Researcher: Which surface of the target, a ketosteroid isomerase-like protein from Pseudomonadota, does this minibinder cover?

The target is MSITDPEQRVWLTEGGIELDAEQSPWHRRSTPNEEEIAMPALDEAFDEFMKRRESVSLDYINGNSATLIGISTAHDPATFFPPSGDLIEGAVAVNASNEKGAILFREGSTGGFEVLQSWSEGNLGFWTGLQRAKIRMAGQDREVPMSLRVTEVFRREEGEWKLVHRHADILKSSP

The starting binder is SLEDMSPEAREFLEALLESAEFELDAVGEDDEEAQEEVVEQAANFGESQLGVSKEEFRRMLRERRRR

The two are predicted to dock like this:
């Protein structure tokens, strides 16, 4: 598979993750030539990617599925376990499902990840935790909460992290 | 199942049904193709996010529009 990221730019944000010079097991060089040449997302450290993954989720709940499709694998195998308890199998089917899922979301939705576990080794990474959001939908003057239990697995494909598996279900209230 | 749904999920389901009704009104009764597209998209969303079957979602939406 060729890298076909139409927006080859990955903005290495100064997010909430501190990257001390002393400790970064997933060091990514983001320095020489950045001003002269747009750096692609190749060799992005997983913890930097997780910041981008969260930003992608915000795009999604604001009605833009394009960035999620852009970080999702185009190659089999790929799987999605939605809250319905079904299995969606295949990169095409998973991407089509995610594209349909954004259509009623509207601007004004807010949300983010509460990462409970995260790990990467070589070309494989995952996170598990909660995705909490307040969702605006078409025709609504209010926001409604949506809280999910999520595990996602990513595989590095030609230098870019790609979503290959998502498991999500509704977080039930607990006492 | 609907009986086992958390209060948060029920609130989301209600908002989804209201949103679908809004879109159905916006496209107008005479455009049957657009009406069906709205219903199918909302039903897909309810299934994928809440685990509500498309059949059940369509039934709930029909009941709301009858009043």

Modeller: Its first helix lies along the target's strand and loop residues from I135 to S147, also reaching R106 and I170. Its second helix covers the target's G101 to F105 and approaches the loop containing D86. All structures and outcomes here are computed, not measured.

Researcher: One mutant combines E21D and E47H. Binder E21 has no steady contact, and E47 sits near the target's D86. How does it compare with the start?

Modeller: It is predicted to bind more tightly and becomes the parent, the best design so far, on which further changes are made. D21 still makes no lasting contact, while H47 rests against the target's S84 and hydrogen-bonds to D86. Relief of charge repulsion is a plausible reason, though neither change is isolated.

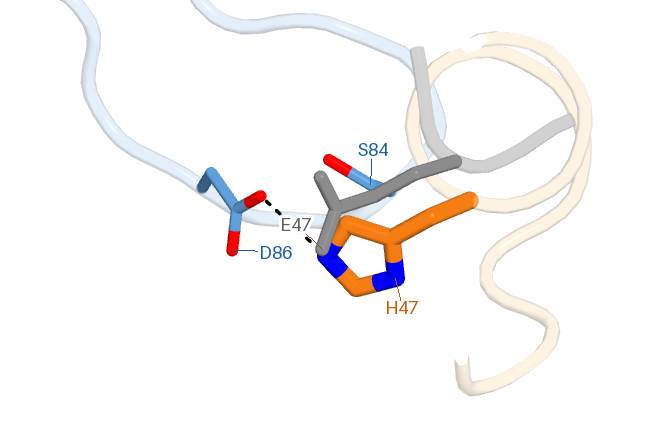
E47H beside target S84 and D86, with the old side chain gray, the new one orange and target residues blue. Dashes in these pictures mark polar contacts in a single prediction; the description keeps to bonds found in a majority of the models.

Researcher: Binder E8 lies against the target's P145 to S147, hydrogen-bonding to S147 and the backbone there, while L16 touches target M137. What happens with E8A and L16V?

Modeller: Predicted binding goes down. V16 still reaches M137, but A8 loses its hold on the strand. The missing hydrogen bonds are the likelier cause, although valine could contribute.

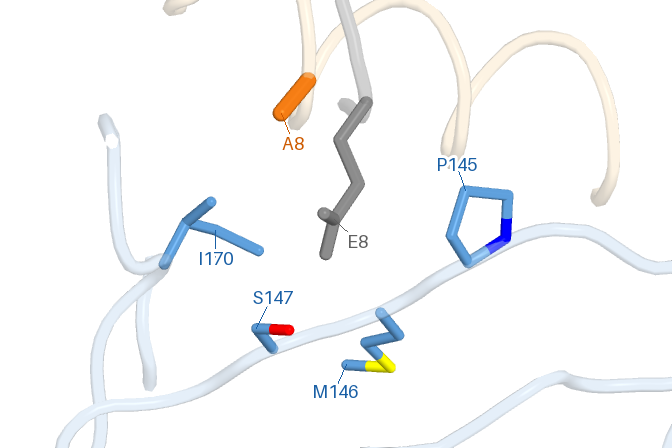
E8A with target P145, M146, S147 and I170.

Researcher: Binder N44, in the second helix, has no steady partner. Is N44D bad news?

Modeller: No, the prediction is good news, and D44 joins the parent. It only grazes the target's K100, but placing a negative charge near that lysine probably helps.

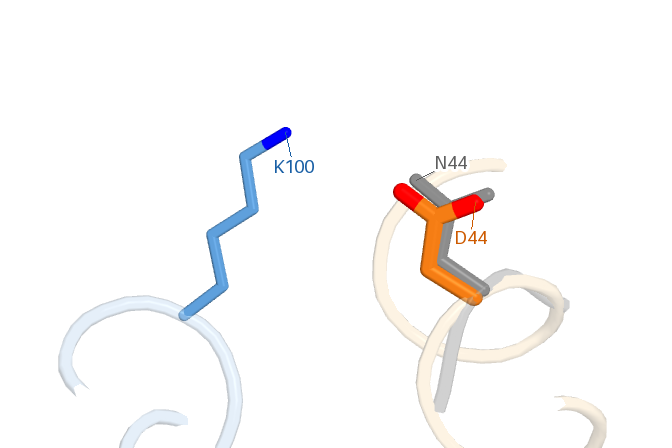
N44D beside target K100.

Researcher: Would E8K, replacing the glutamate bonded to the target's M146 and S147, improve on the parent?

Modeller: No, it is a large predicted setback. K8 finds no stable partner, and the second helix loses contacts with target L104 and S84. Lysine cannot accept hydrogen bonds as a carboxylate does, which likely explains the loss.

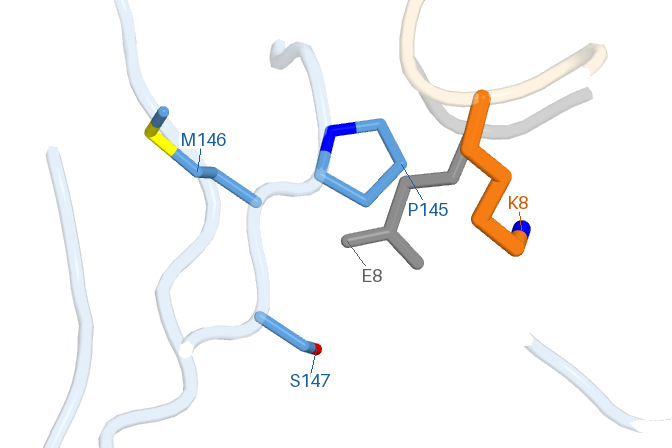
E8K with target P145, M146 and S147.

Researcher: Binder E23 forms a salt bridge with the target's R106 and touches A138. Up, down or flat for E23F?

Modeller: Far down, by prediction. The pose shifts, with F23 meeting the target's I3, W11, L104 and A138. The salt bridge goes, as does binder E18's hydrogen bond to target Q140. The new hydrophobic contacts apparently fail to compensate.

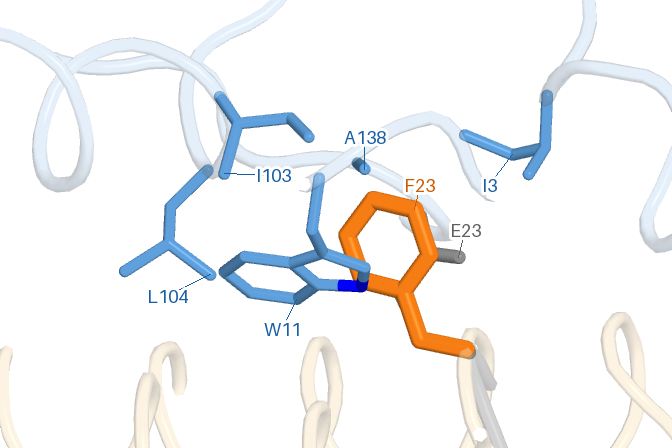
E23F with target I3, W11, I103, L104 and A138, the old binder overlaid on the new pose.

Researcher: How does E23F paired with F22Y compare with the parent? Binder F22 covers the target's A138 and G139.

Modeller: It is modelled as binding far more weakly. Y22 keeps those contacts and F23 touches target L104 and A138, but the same polar links are missing. Since E23F alone fares similarly, the tyrosine need not be at fault.

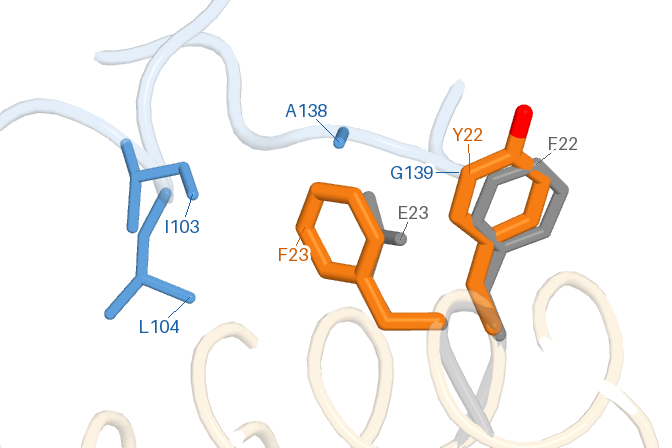
F22Y and E23F with target I103, L104, A138 and G139, the old binder overlaid on the new pose.

Researcher: Binder E14 just brushes the target's R142. What does E14D do to binding?

Modeller: It is expected to stay put, so the parent stands. D14 brushes R142 too, and keeping the charge at such a peripheral position presumably alters little.

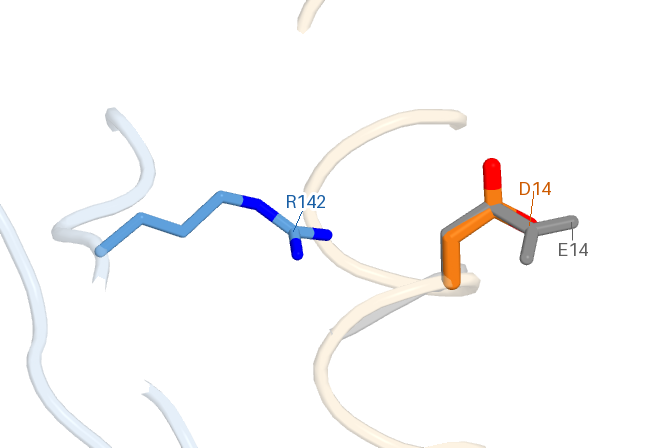
E14D beside target R142, the old binder overlaid on the new pose.

Researcher: Is E8D with L16Q bad news? Those are the binder residues on the target's P145 to S147 and on M137, respectively.

Modeller: Yes, very bad news in the prediction. D8 touches only P145 and loses the hydrogen bonds, suggesting that the same charge on a shorter side chain cannot reach. Q16 still meets M137, but its polar amide may suit methionine poorly, so the blame could be shared.

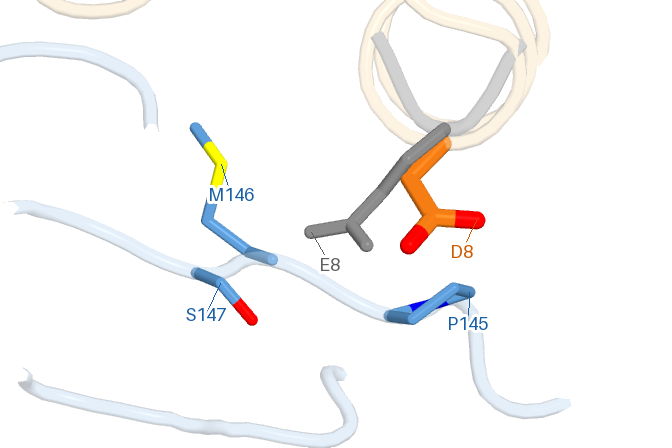
E8D with target P145, M146 and S147.

Researcher: Binder A15 sits against the target's V144, and its backbone hydrogen-bonds to Q140. Would A15V be an improvement?

Modeller: No, the computed setback is large. V15 touches target M137, Q140 and V144, but that hydrogen bond disappears and binder E8 loses part of its grip on the strand. The branched side chain may prop the helix away from the surface.

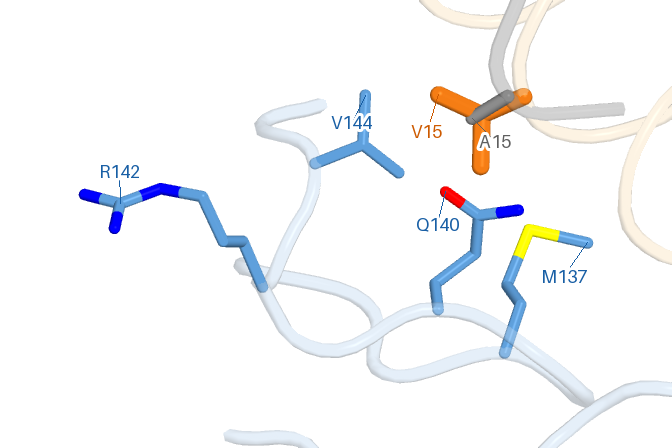
A15V among target M137, Q140, R142 and V144.

Researcher: Binder S6, in a loop, skims the target's I170, and S48 shares a backbone hydrogen bond with target S84. Up, down or flat for S6P with S48T?

Modeller: Predicted flat, and neither change is kept. P6 leans on target K172, while T48 preserves the bond to S84, probably because that bond involves no side chain.

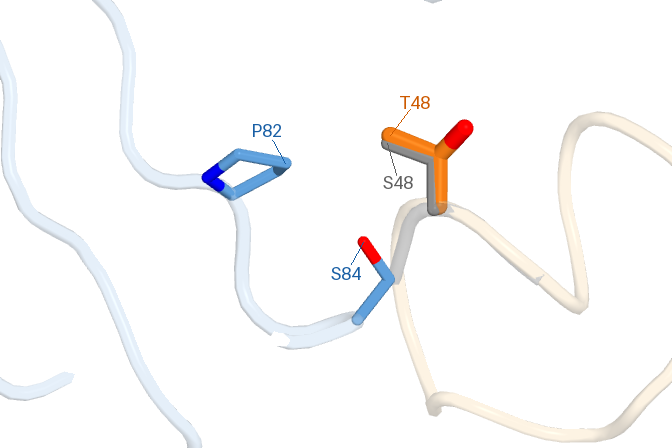
S48T with target P82 and S84.

Researcher: How does E23T compare with the parent, whose glutamate pairs with the target's R106 and touches A138?

Modeller: It is expected to bind more weakly. T23 hardly reaches A138 and forms no salt bridge. With both a small and a bulky replacement doing worse, the lost charge pairing looks like the common cause.

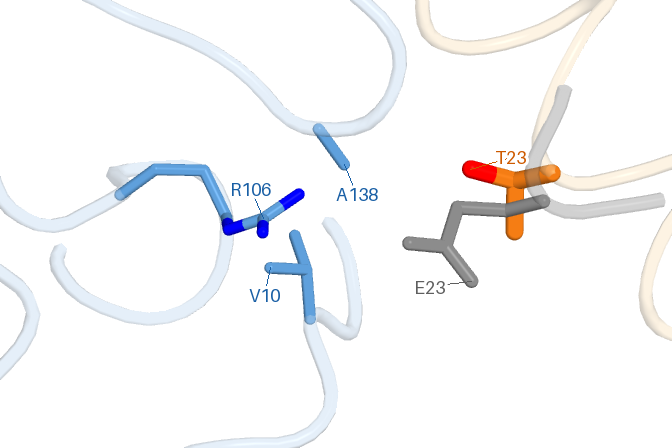
E23T with target V10, R106 and A138.

Researcher: Binder L16 rests on the target's M137, and L50 lightly touches M146 and I170. What happens with L16F and L50I?

Modeller: Modelled binding falls sharply. F16 adds target L104, and I50 skims P83 and I170. However, binder F45 loses L104, and S48 loses its backbone bond to target S84. The new ring may crowd the second helix, but the isoleucine could also be responsible.

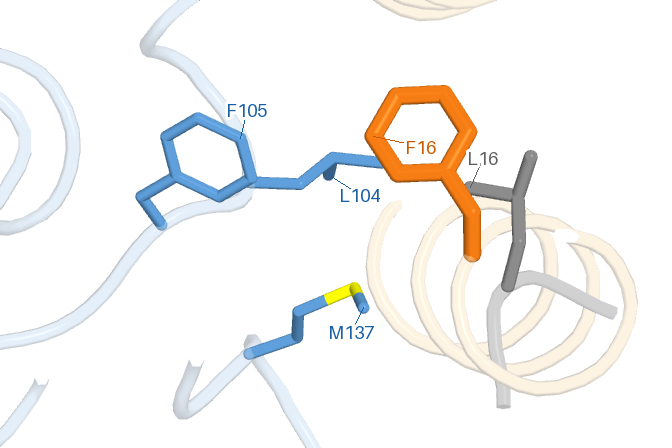
L16F with target L104, F105 and M137.

Researcher: Is E11D with A15S bad news? Binder E11 lies over the target's V144 and P145, and A15 contacts V144 and Q140.

Modeller: It is predicted to be neither good nor bad, and the parent stays. D11 only skirts target R142 and V144, while S15 keeps V144. The hydrogen bonds to target Q140 vanish, along with binder E23's salt bridge. The contacts don't explain why this costs so little.

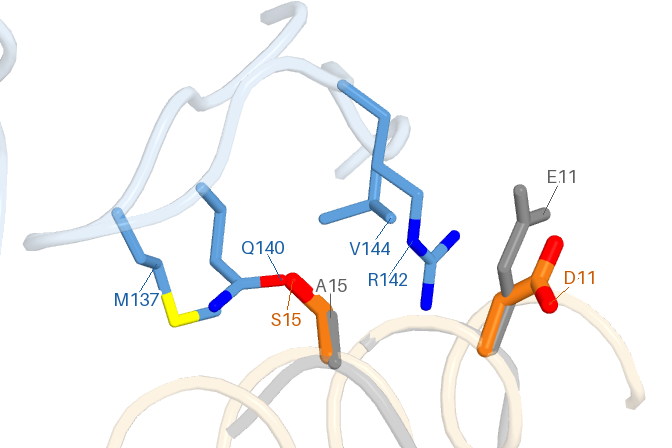
E11D and A15S with target M137, Q140, R142 and V144, the old binder overlaid on the new pose.

Researcher: Binder A42, in the second helix, only just reaches the target's L104. Would A42H improve things?

Modeller: Yes, it is a predicted improvement, and this mutant becomes the parent. H42 settles against L104, its ring likely filling space that alanine leaves open.

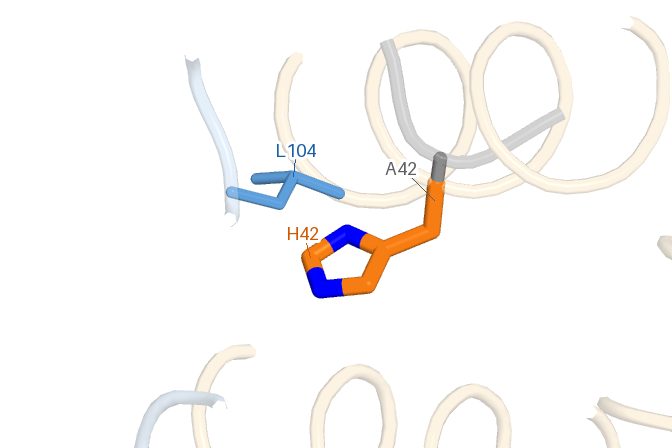
A42H beside target L104.

Researcher: On this parent, binder E23 still engages the target's R106 and A138. Up, down or flat for E23F here?

Modeller: Down, in the prediction. F23 lies on target A138 and G139 without the salt bridge, while binder F22 loses A138 and A9 loses target I170. Again, an aromatic ring seems a poor trade for the charge.

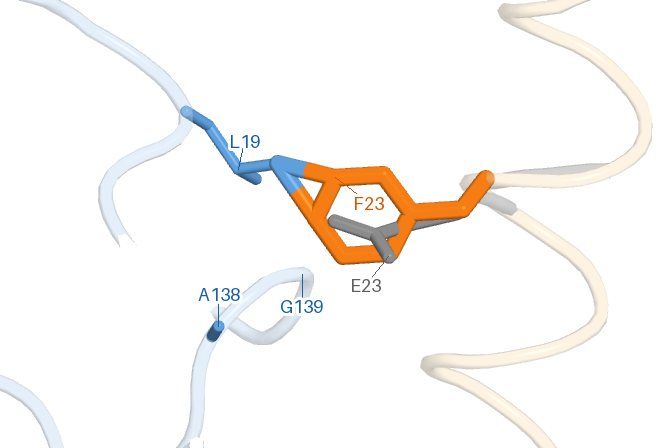
E23F with target L19, A138 and G139, the old binder overlaid on the new pose.

Researcher: Binder F12 nestles among the target's I135, M137, V144 and M146, and L50 grazes I170. How does F12L with L50R compare?

Modeller: It is predicted to bind far more weakly, and its placement is too uncertain to read contacts from. Leucine may underfill the hydrophobic patch, or arginine may disturb its surroundings; this pair cannot separate the two.

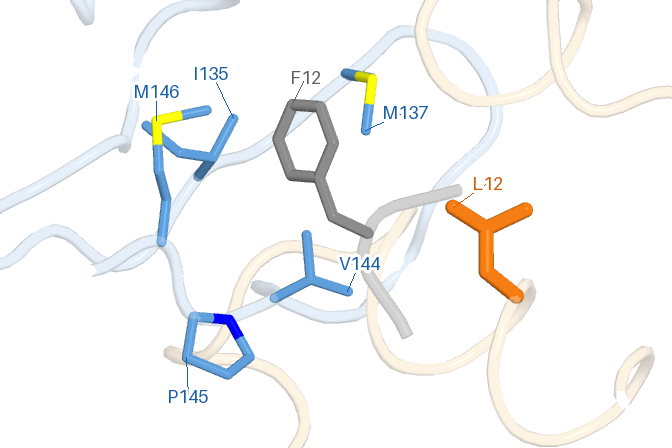
F12L with target I135, M137, V144, P145 and M146, the mutant overlaid on the parent's pose.

Researcher: Which design comes out best overall?

Modeller: The one carrying E21D, A42H, N44D and E47H. It is predicted to bind far better than the start, with a confidently modelled interface in which binder D44 forms a salt bridge with target K100.

Its sequence is SLEDMSPEAREFLEALLESADFELDAVGEDDEEAQEEVVEQHADFGHSQLGVSKEEFRRMLRERRRR

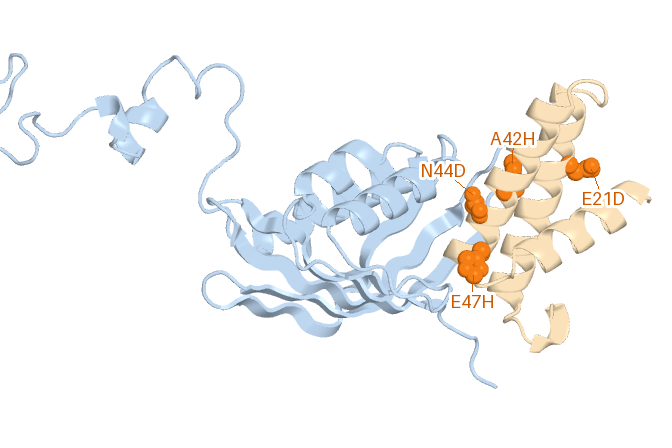
The whole final complex, with the target pale blue, the binder pale orange and side chains that differ from the start as orange spheres.

Researcher: So what does this target want from a binder?

Modeller: On the binder's first helix, the predictions favor glutamate at 8, long enough to hydrogen-bond with the target's strand at S147, and glutamate at 23, facing target R106. Between them, they favor a small residue at 15 and retaining F12 and L16 on the hydrophobic patch around target M137, though those two are only ever changed alongside others.

On the second helix, they favor histidine at 42 against target L104, aspartate at 44 near K100 and, less certainly, histidine at 47 beside D86. Binder F45 covers the target's G101, L104 and F105, but is never varied.

Conservative changes at binder positions 11, 14 and 48 appear tolerated, as does proline at 6. The predictions argue against shortening or reversing the charge of E8, putting valine at 15, or giving up E23 for threonine or phenylalanine, even when the ring finds extra hydrophobic contacts.